The target was a flavin reductase from Micromonosporaceae, or possibly one domain of it.

Target sequence: MTAHVPVRPSWACAACAEDWPCDVRRAELAAEPRTSVMVFLAGHFGEAVGDLPAVPVGELYRRFLGGSSTAPARDNAKPWRRR

Starting antibody Fv, numbered sequentially along each chain: VH: EVQLVESGGGLIQPGGSLRLSCAASGLIVSINPMSWVRQAPGKGLEWVSVIVQDGSAAYADSVKGRFTISRDNSKNTLYLQMNSLRAEDTAVYYCARSTSGRYSWGQGTLVTVSS VL: DIQMTQSPSSLSASVGDRVTITCQASQDIITALNWYQQKPGKAPKLLIYDATSLETGVPSRFSGSGSGTDFTFTISSLQPEDIATYYCQQSYELPKTFGQGTRLEIK

Computed backbone of the complex, before any changes:
């Protein structure tokens, strides 16, 4: 099985081709301390901003940090607006 | 609102070629994972191909070497070039935007490969 | 490749019945599973994502459960407009794969 890691510079997931972090990766990270996950994703957000100049920074922020402020976001009753 | 409109389907003989187009509005094709998924008449759904932001692509084994996914960012349009067509390629072809593994679909365009 | 096996292939039920459709993955996909509804001549429509989450605008009579390899889709009280074919789809890895479909009819 291929690991759910980002392929740079696209930031597509190597396993599923979804925008990384993909939902599988988020589920894996849900077992880790919330603060550690936030630091990890913030570092990758910085890398993604450099790699993806065509993507608005606000969209990248929401992708890496906006929908996962409390893990796991999938259990939360608040709907994430996808657009 | 997001809209995906496929075109270019039709009747073609085996061995022929056809290019499908998918015009997108309400999303930017160049920054989203974009896919083709097909459905043979009366049958289930089969993923065909995906293109990601850097232009990298992946293909189902059944079409690899014969089909090419591409896009024109200035027209916000996704394409599927289909060469060496076979009867088993007969299907409705859907353009789809992938969001976290789930598809938002266009209406589809029918490709019939028959003598 | 991850194979998705859907049961039953078809079923008939009466309005008001509880309907259950199952989907089995050939390997652990955690919760990376979606359910679609497809009416004749139309594109599939997403109903349930991530195994259990209801898509916006989808009636609450639809639900999903399961994780790992065994997943269930339920319509709590069947309505006439629910005549369709239903598909599960794994989103764990490429190639993304679908169950063979369950054709639902009203008696």
């Amino acid at each position: 099985m291929t690991a759910h890691v980002p392929v740079r510079p696209s930031w597509a997931c190597a396993a599923c081709a979804e925008d990384w972090p993909c939902d599988v990766r988020r589920a894996e990270l849900a077992a880790e301390p919330r603060t550690s996950v936030m630091v990890f994703l913030a570092g990758h957000f910085g890398e993604a901003v450099g790699d993806l100049p065509a993507v608005p920074v606000g969209e990248l922020y929401r992708r890496f940090l906006g929908g996962s402020s409390t893990a796991p976001a999938r259990d939360n009753a608040k709907p994430w607006r996808r657009r | 609102e997001v809209q995906l409109v496929e075109s270019g389907g039709g009747l073609i003989q085996p061995g022929g070629s056809l290019r499908l187009s998918c015009a997108a509005s309400g999303l930017i094709v160049s920054i989203n994972p974009m896919s083709w998924v097909r459905q043979a008449p009366g049958k289930g759904l089969e993923w065909v191909s995906v293109i990601v932001q850097d232009g990298s692509a992946a293909y189902a084994d059944s079409v690899k070497g014969r089909f090419t996914i591409s896009r024109d960012n200035s027209k916000n349009t996704l394409y599927l070039q289909m060469n060496s067509l076979r009867a088993e390629d007969t299907a409705v072809y859907y353009c789809a935007r992938s969001t976290s593994g789930r598809y938002s679909w266009g209406q589809g365009t029918l490709v019939t490969v028959s003598s | 490749d991850i194979q998705m096996t859907q049961s039953p292939s078809s079923l008939s039920a009466s309005v008001g019945d509880r309907v259950t459709i199952t989907c089995q993955a050939s390997q652990d996909i955690i919760t990376a599973l979606n359910w679609y509804q497809q009416k004749p001549g139309k594109a599939p429509k997403l109903l349930i994502y991530d195994a259990t989450s209801l898509e916006t605008g989808v009636p609450s009579r639809f639900s999903g459960s399961g994780s790992g390899t065994d997943f269930t889709f339920t319509i709590s009280s069947l309505q006439p407009e629910d005549i369709a074919t239903y598909y599960c789809q794994q989103s764990y890895e490429l190639p993304k794969t679908f169950g063979q479909g369950t054709r639902l009819e009203i008696k």

All structures and outcomes described here were computed, and none was measured in an experiment.

The first design made the edit heavy Arg102Lys in CDR-H3 and was predicted to bind about as well as the starting antibody, which remained the reference. Neither side chain held a steady contact with the target, so exchanging one positive residue for another probably mattered little.

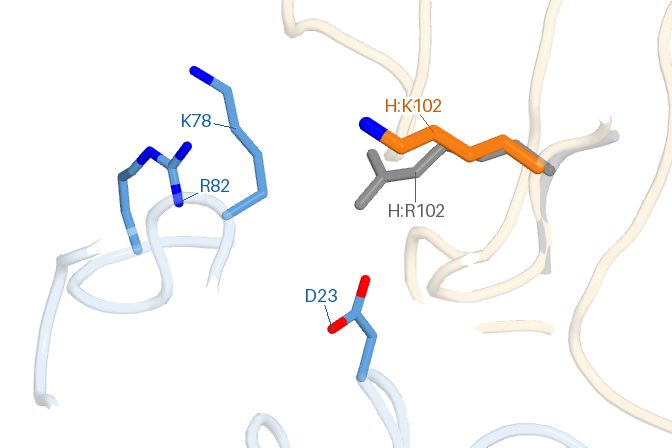
Heavy Arg102Lys is shown with target Asp23, Lys78 and Arg82, the old side chain in gray, the new in orange and the target's residues in blue. Only one of the repeated predictions is pictured each time, with dashes for its possible hydrogen bonds; the text goes by what most predictions agree on, which may be fewer bonds.

Light Asp50Ser and Glu93Phe together were predicted to be harmless, and the reference stood. Serine removed a negative charge close to target Asp23 in CDR-L2, while phenylalanine in CDR-L3 kept the packing on target Ala15 and reached Met1. Both looked chemically favorable, but the pose shifted and heavy Ile31 left target Val55, which may have offset any benefit.

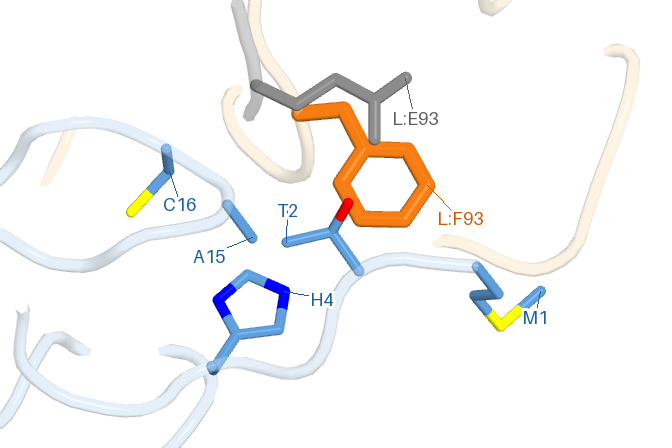
Light Glu93Phe is shown with target Met1, His4 and Ala15.

Light Tyr92Asn with Leu94Trp, both in CDR-L3, brought a large predicted loss. In the reference, Tyr92 hydrogen-bonded through its backbone to target His4 and lay against Val24. Leu94 made a backbone-to-backbone hydrogen bond with target Ala15 and packed on Cys16 and Ala17. Tryptophan may have been too bulky there, but the design had no reliable pose to inspect.

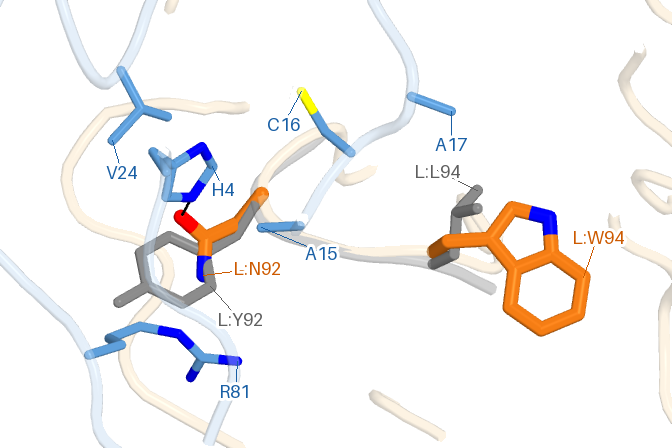
Light Tyr92Asn and Leu94Trp are shown with target His4, Ala15, Cys16, Ala17 and Val24.

A design with heavy Ile31Leu and light Leu94Phe was also far less likely to bind, by the model. Ile31, in CDR-H1, had rested on target Ala54 and Val55, and the new contacts could not be established. Both edits preserved hydrophobic character, suggesting that shape mattered at one or both sites.

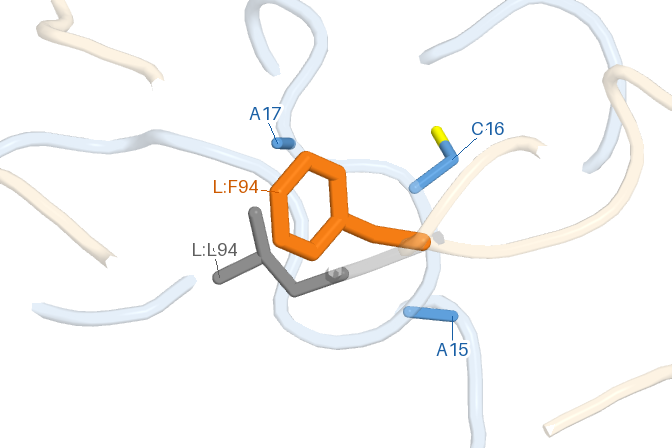
Light Leu94Phe is shown with target Ala15, Cys16 and Ala17.

Light Tyr49Trp combined with Tyr92Asn was predicted to be harmful. Framework Tyr49 had no steady partner, whereas tryptophan packed on target Lys78. Asn92 kept the backbone bond to target His4 and added a side-chain bond to it, but gave up Val24. The pose moved, and the new contacts did not explain the loss.

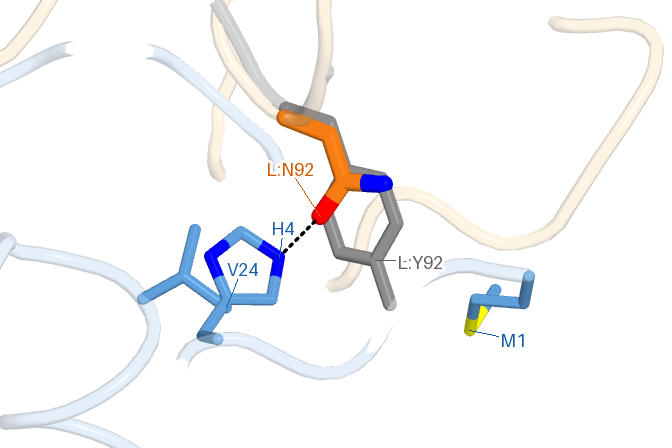
Light Tyr92Asn is shown with target Met1, His4 and Val24.

Heavy Ser100Thr and light Leu94Thr gave a predicted loss as well. Ser100, in CDR-H3, had bonded through its backbone to target Glu18. No dependable pose emerged, though threonine is shorter and more polar than leucine and might have covered target Cys16 and Ala17 poorly.

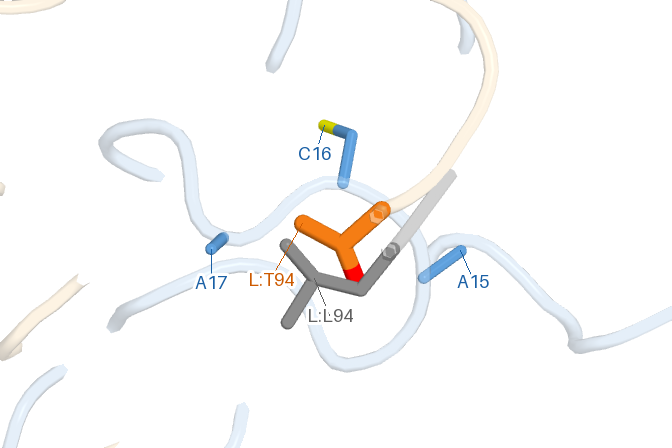
Light Leu94Thr is shown with target Ala15, Cys16 and Ala17.

Heavy Gln53Asn with Thr99Gln produced a predicted gain, and this design became the reference. In CDR-H2, Gln53 had packed on target Leu52; the shorter asparagine instead lay against Ser10 and hydrogen-bonded to its backbone. Position 99 only grazed target Glu18 before and after. In the shifted pose, heavy Val50 also met target Ala17. The new bond was a plausible cause, although the edits came together.

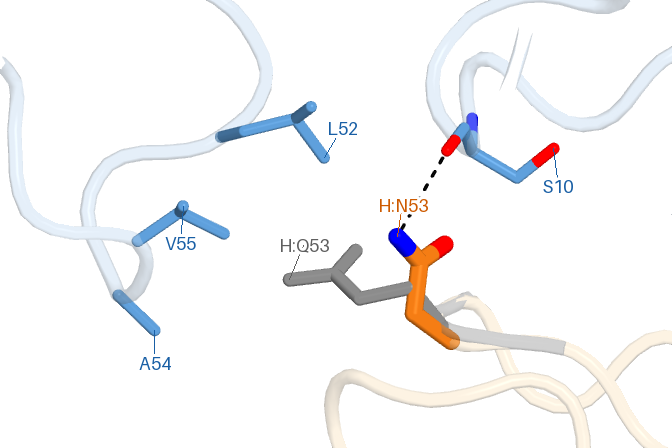
Heavy Gln53Asn is shown with target Ser10 and Leu52.

Heavy Asp54Glu left predicted binding about level and was not kept. The longer CDR-H2 side chain retained target Ser10 and reached Pro9. Elsewhere, light Ile30 met target Val24 while heavy Val50 left Ala17, apparently an even exchange of packing.

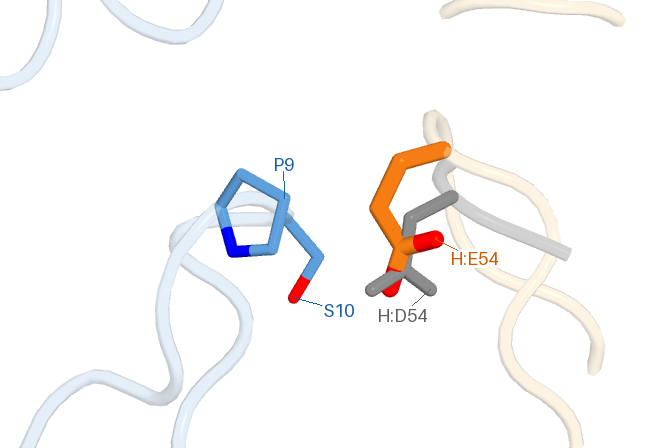
Heavy Asp54Glu is shown with target Pro9 and Ser10.

Heavy Ser100Gln was predicted to be helpful and was carried forward in a new reference. Glutamine preserved serine's backbone bond to target Glu18, while its side chain bonded to the backbones of Asp19 and Asp23 and packed on Cys22 and Asp23. This edit stood alone, so the gain belonged to it. A long, neutral amide probably reached backbone groups that serine could not, without adding negative charge to an acidic patch.

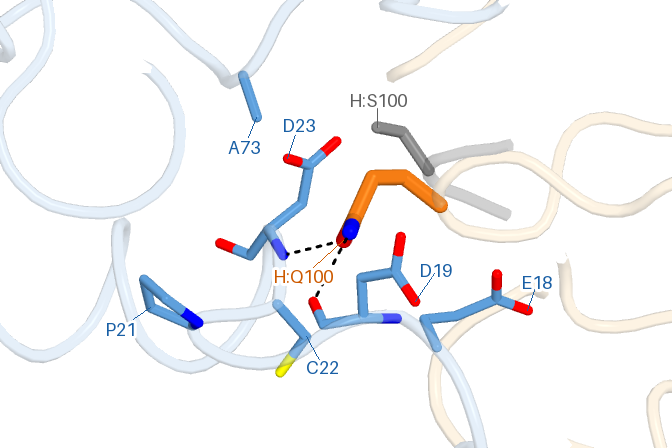
Heavy Ser100Gln, with the old binder laid onto the new pose, is shown with target Glu18, Asp19, Cys22 and Asp23.

Heavy Gln99Ala was predicted to be harmless, and the reference was unchanged. Alanine, like glutamine, merely brushed target Glu18. The amide thus seemed dispensable, pointing to Asn53 as the likelier source of the earlier paired gain.

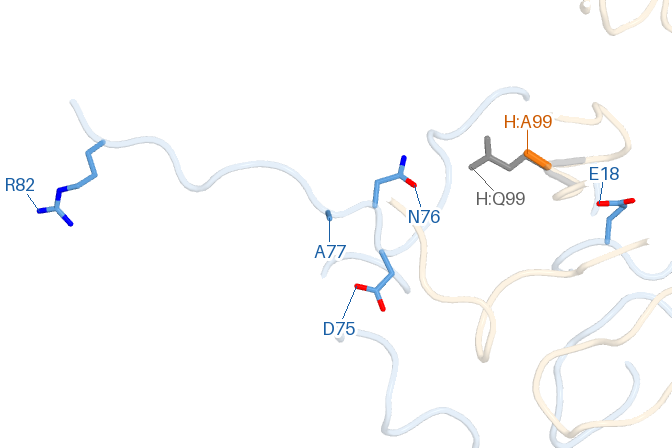
Heavy Gln99Ala is shown with target Glu18, Asn76 and Ala77.

With heavy Ile28Thr and Gln99Thr, the design was about as likely to bind as the reference, by the model, and was set aside. Position 28 in CDR-H1 had no steady contact in either form, and position 99 stayed at the fringe of target Glu18. Although the pose shifted, neither side chain appeared to contribute much.

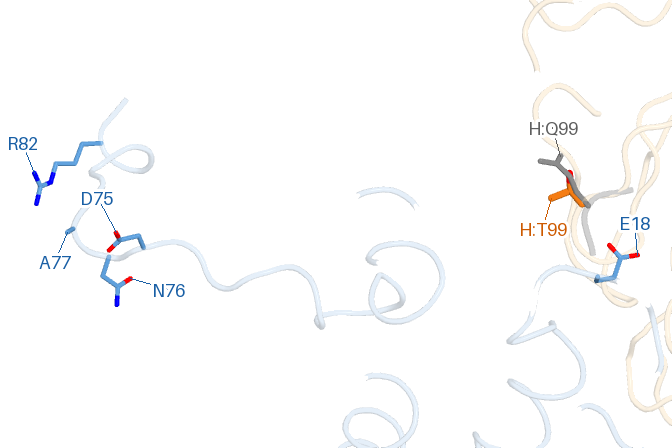
Heavy Gln99Thr is shown with target Glu18, Asn76 and Ala77.

Heavy Ile31Tyr and Pro33Asn made the antibody more likely to bind, by the model, and both entered the reference. By then Ile31 only skimmed target Asp19 and Val55, and Pro33 only skimmed Ala17, Glu18 and Asp19. In a shifted pose, Tyr31 packed on target Trp80 and bonded through its backbone to Arg74. Asn33 bonded to target Asp19 and the backbone of Ala17. An aromatic ring suits a tryptophan partner, and asparagine supplies hydrogen-bond donors that proline lacks, so either CDR-H1 edit could have contributed.

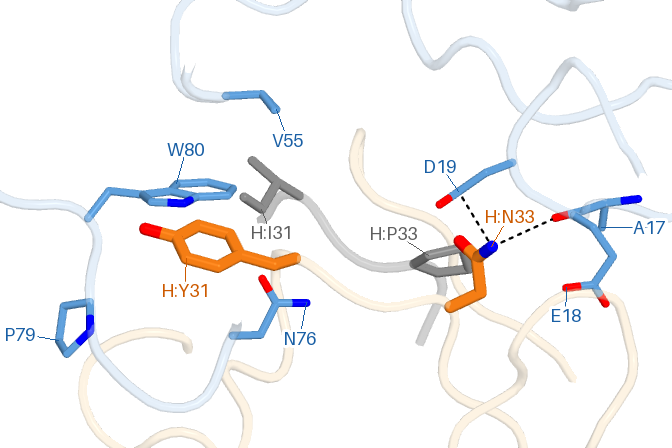
Heavy Ile31Tyr and Pro33Asn are shown with target Ala17, Asp19 and Trp80.

Heavy Asp54Gln with light Tyr92Asn gave neither a predicted gain nor a loss, and was not retained. Gln54 added target Leu52 to its Ser10 contact, and Asn92 again traded Val24 for extra bonding to His4. Heavy Asn53 lost Ser10, while heavy Ile28 gained target Ala77 and heavy Tyr31 gained Pro79 and a bond to the Trp80 backbone. These changes may have balanced out. Asn92 was tolerable here, casting more suspicion on its earlier partners, Trp49 and Trp94.

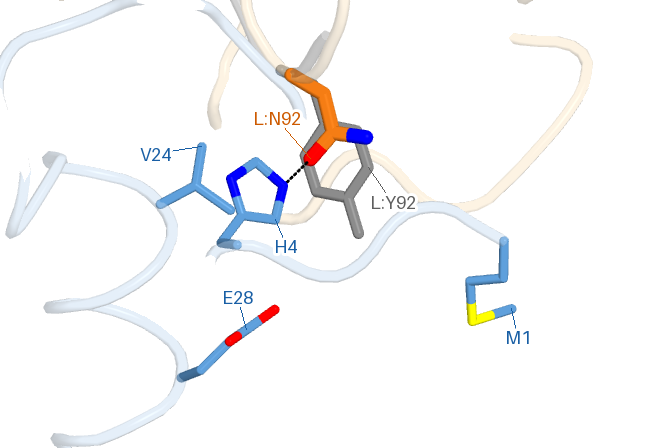
Light Tyr92Asn is shown with target His4, Val24 and Glu28.

Heavy Tyr31Phe with light Leu94Glu was predicted to be very harmful. Phe31 kept none of tyrosine's steady contacts. Glu94 retained leucine's backbone bond and packing but placed a negative charge near target Glu18. The pose shifted, with heavy Asn33 losing target Asp19 and heavy Asn53 losing Ser10. Charge repulsion, the missing hydroxyl or both could have been responsible.

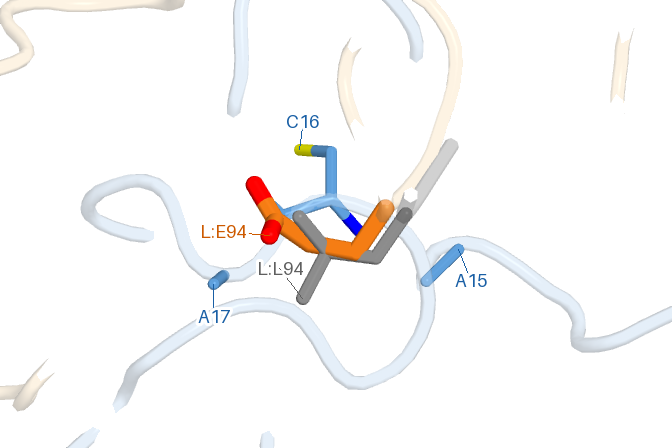
Light Leu94Glu is shown with target Ala15, Cys16 and Ala17.

Heavy Gly101Arg and Arg102Val led to a large predicted loss. Arg101 formed a salt bridge with target Asp23, but glycine's backbone bond to Glu18 disappeared. Val102 had no steady contact, where arginine had lightly touched target Asp23 and Ser69 to Ala71. As the pose moved, heavy Ser98 lost its bond to Glu18, heavy Gln100 its bond to Asp19, and light Lys96 its packing on Cys16. The salt bridge probably could not compensate for this disrupted network, which may have relied on glycine's small size and flexibility.

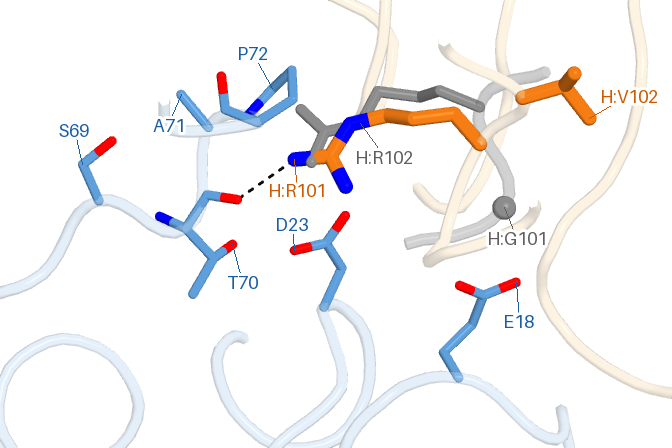
Heavy Gly101Arg and Arg102Val are shown with target Glu18, Asp23 and Thr70.

The best design carried heavy Ile31Tyr, Pro33Asn, Gln53Asn, Thr99Gln and Ser100Gln, with the light chain unchanged. It had a confidently modelled interface and was far more likely to bind than the starting antibody, by the model.

Final sequence: VH: EVQLVESGGGLIQPGGSLRLSCAASGLIVSYNNMSWVRQAPGKGLEWVSVIVNDGSAAYADSVKGRFTISRDNSKNTLYLQMNSLRAEDTAVYYCARSQQGRYSWGQGTLVTVSS VL: DIQMTQSPSSLSASVGDRVTITCQASQDIITALNWYQQKPGKAPKLLIYDATSLETGVPSRFSGSGSGTDFTFTISSLQPEDIATYYCQQSYELPKTFGQGTRLEIK

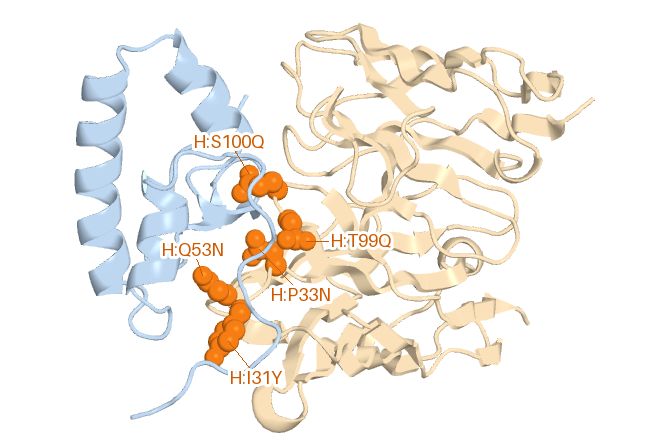
The whole final complex is shown with the target in pale blue, the binder in pale orange and the side chains that differ from the start as orange spheres.

Overall, the predictions favored a binder that satisfied the backbone and acidic groups of target Ala15 to Asp23. Target Glu18 was central, held by heavy Ser98, the backbones of heavy Gln100 and Gly101, and a salt bridge from light Lys96. Around it, neutral amides were favored: long glutamine at heavy 100, the best-isolated gain, and shorter asparagine at heavy 33 and, toward target Ser10, at heavy 53. Packing came from heavy Tyr31 on target Trp80 and light Leu94 on Cys16 and Ala17, while light 92 bonded to His4 as either tyrosine or asparagine. Heavy 54 and 99 tolerated variation.

The predictions argued against replacing light Leu94 with an aromatic, small polar or acidic residue, against removing the hydroxyl of heavy Tyr31, and against a bulky side chain at heavy 101, although each warning rested on paired edits. Added contacts were not enough in themselves, and the favored designs preserved the hydrogen bonds around target Glu18 while building outward from them.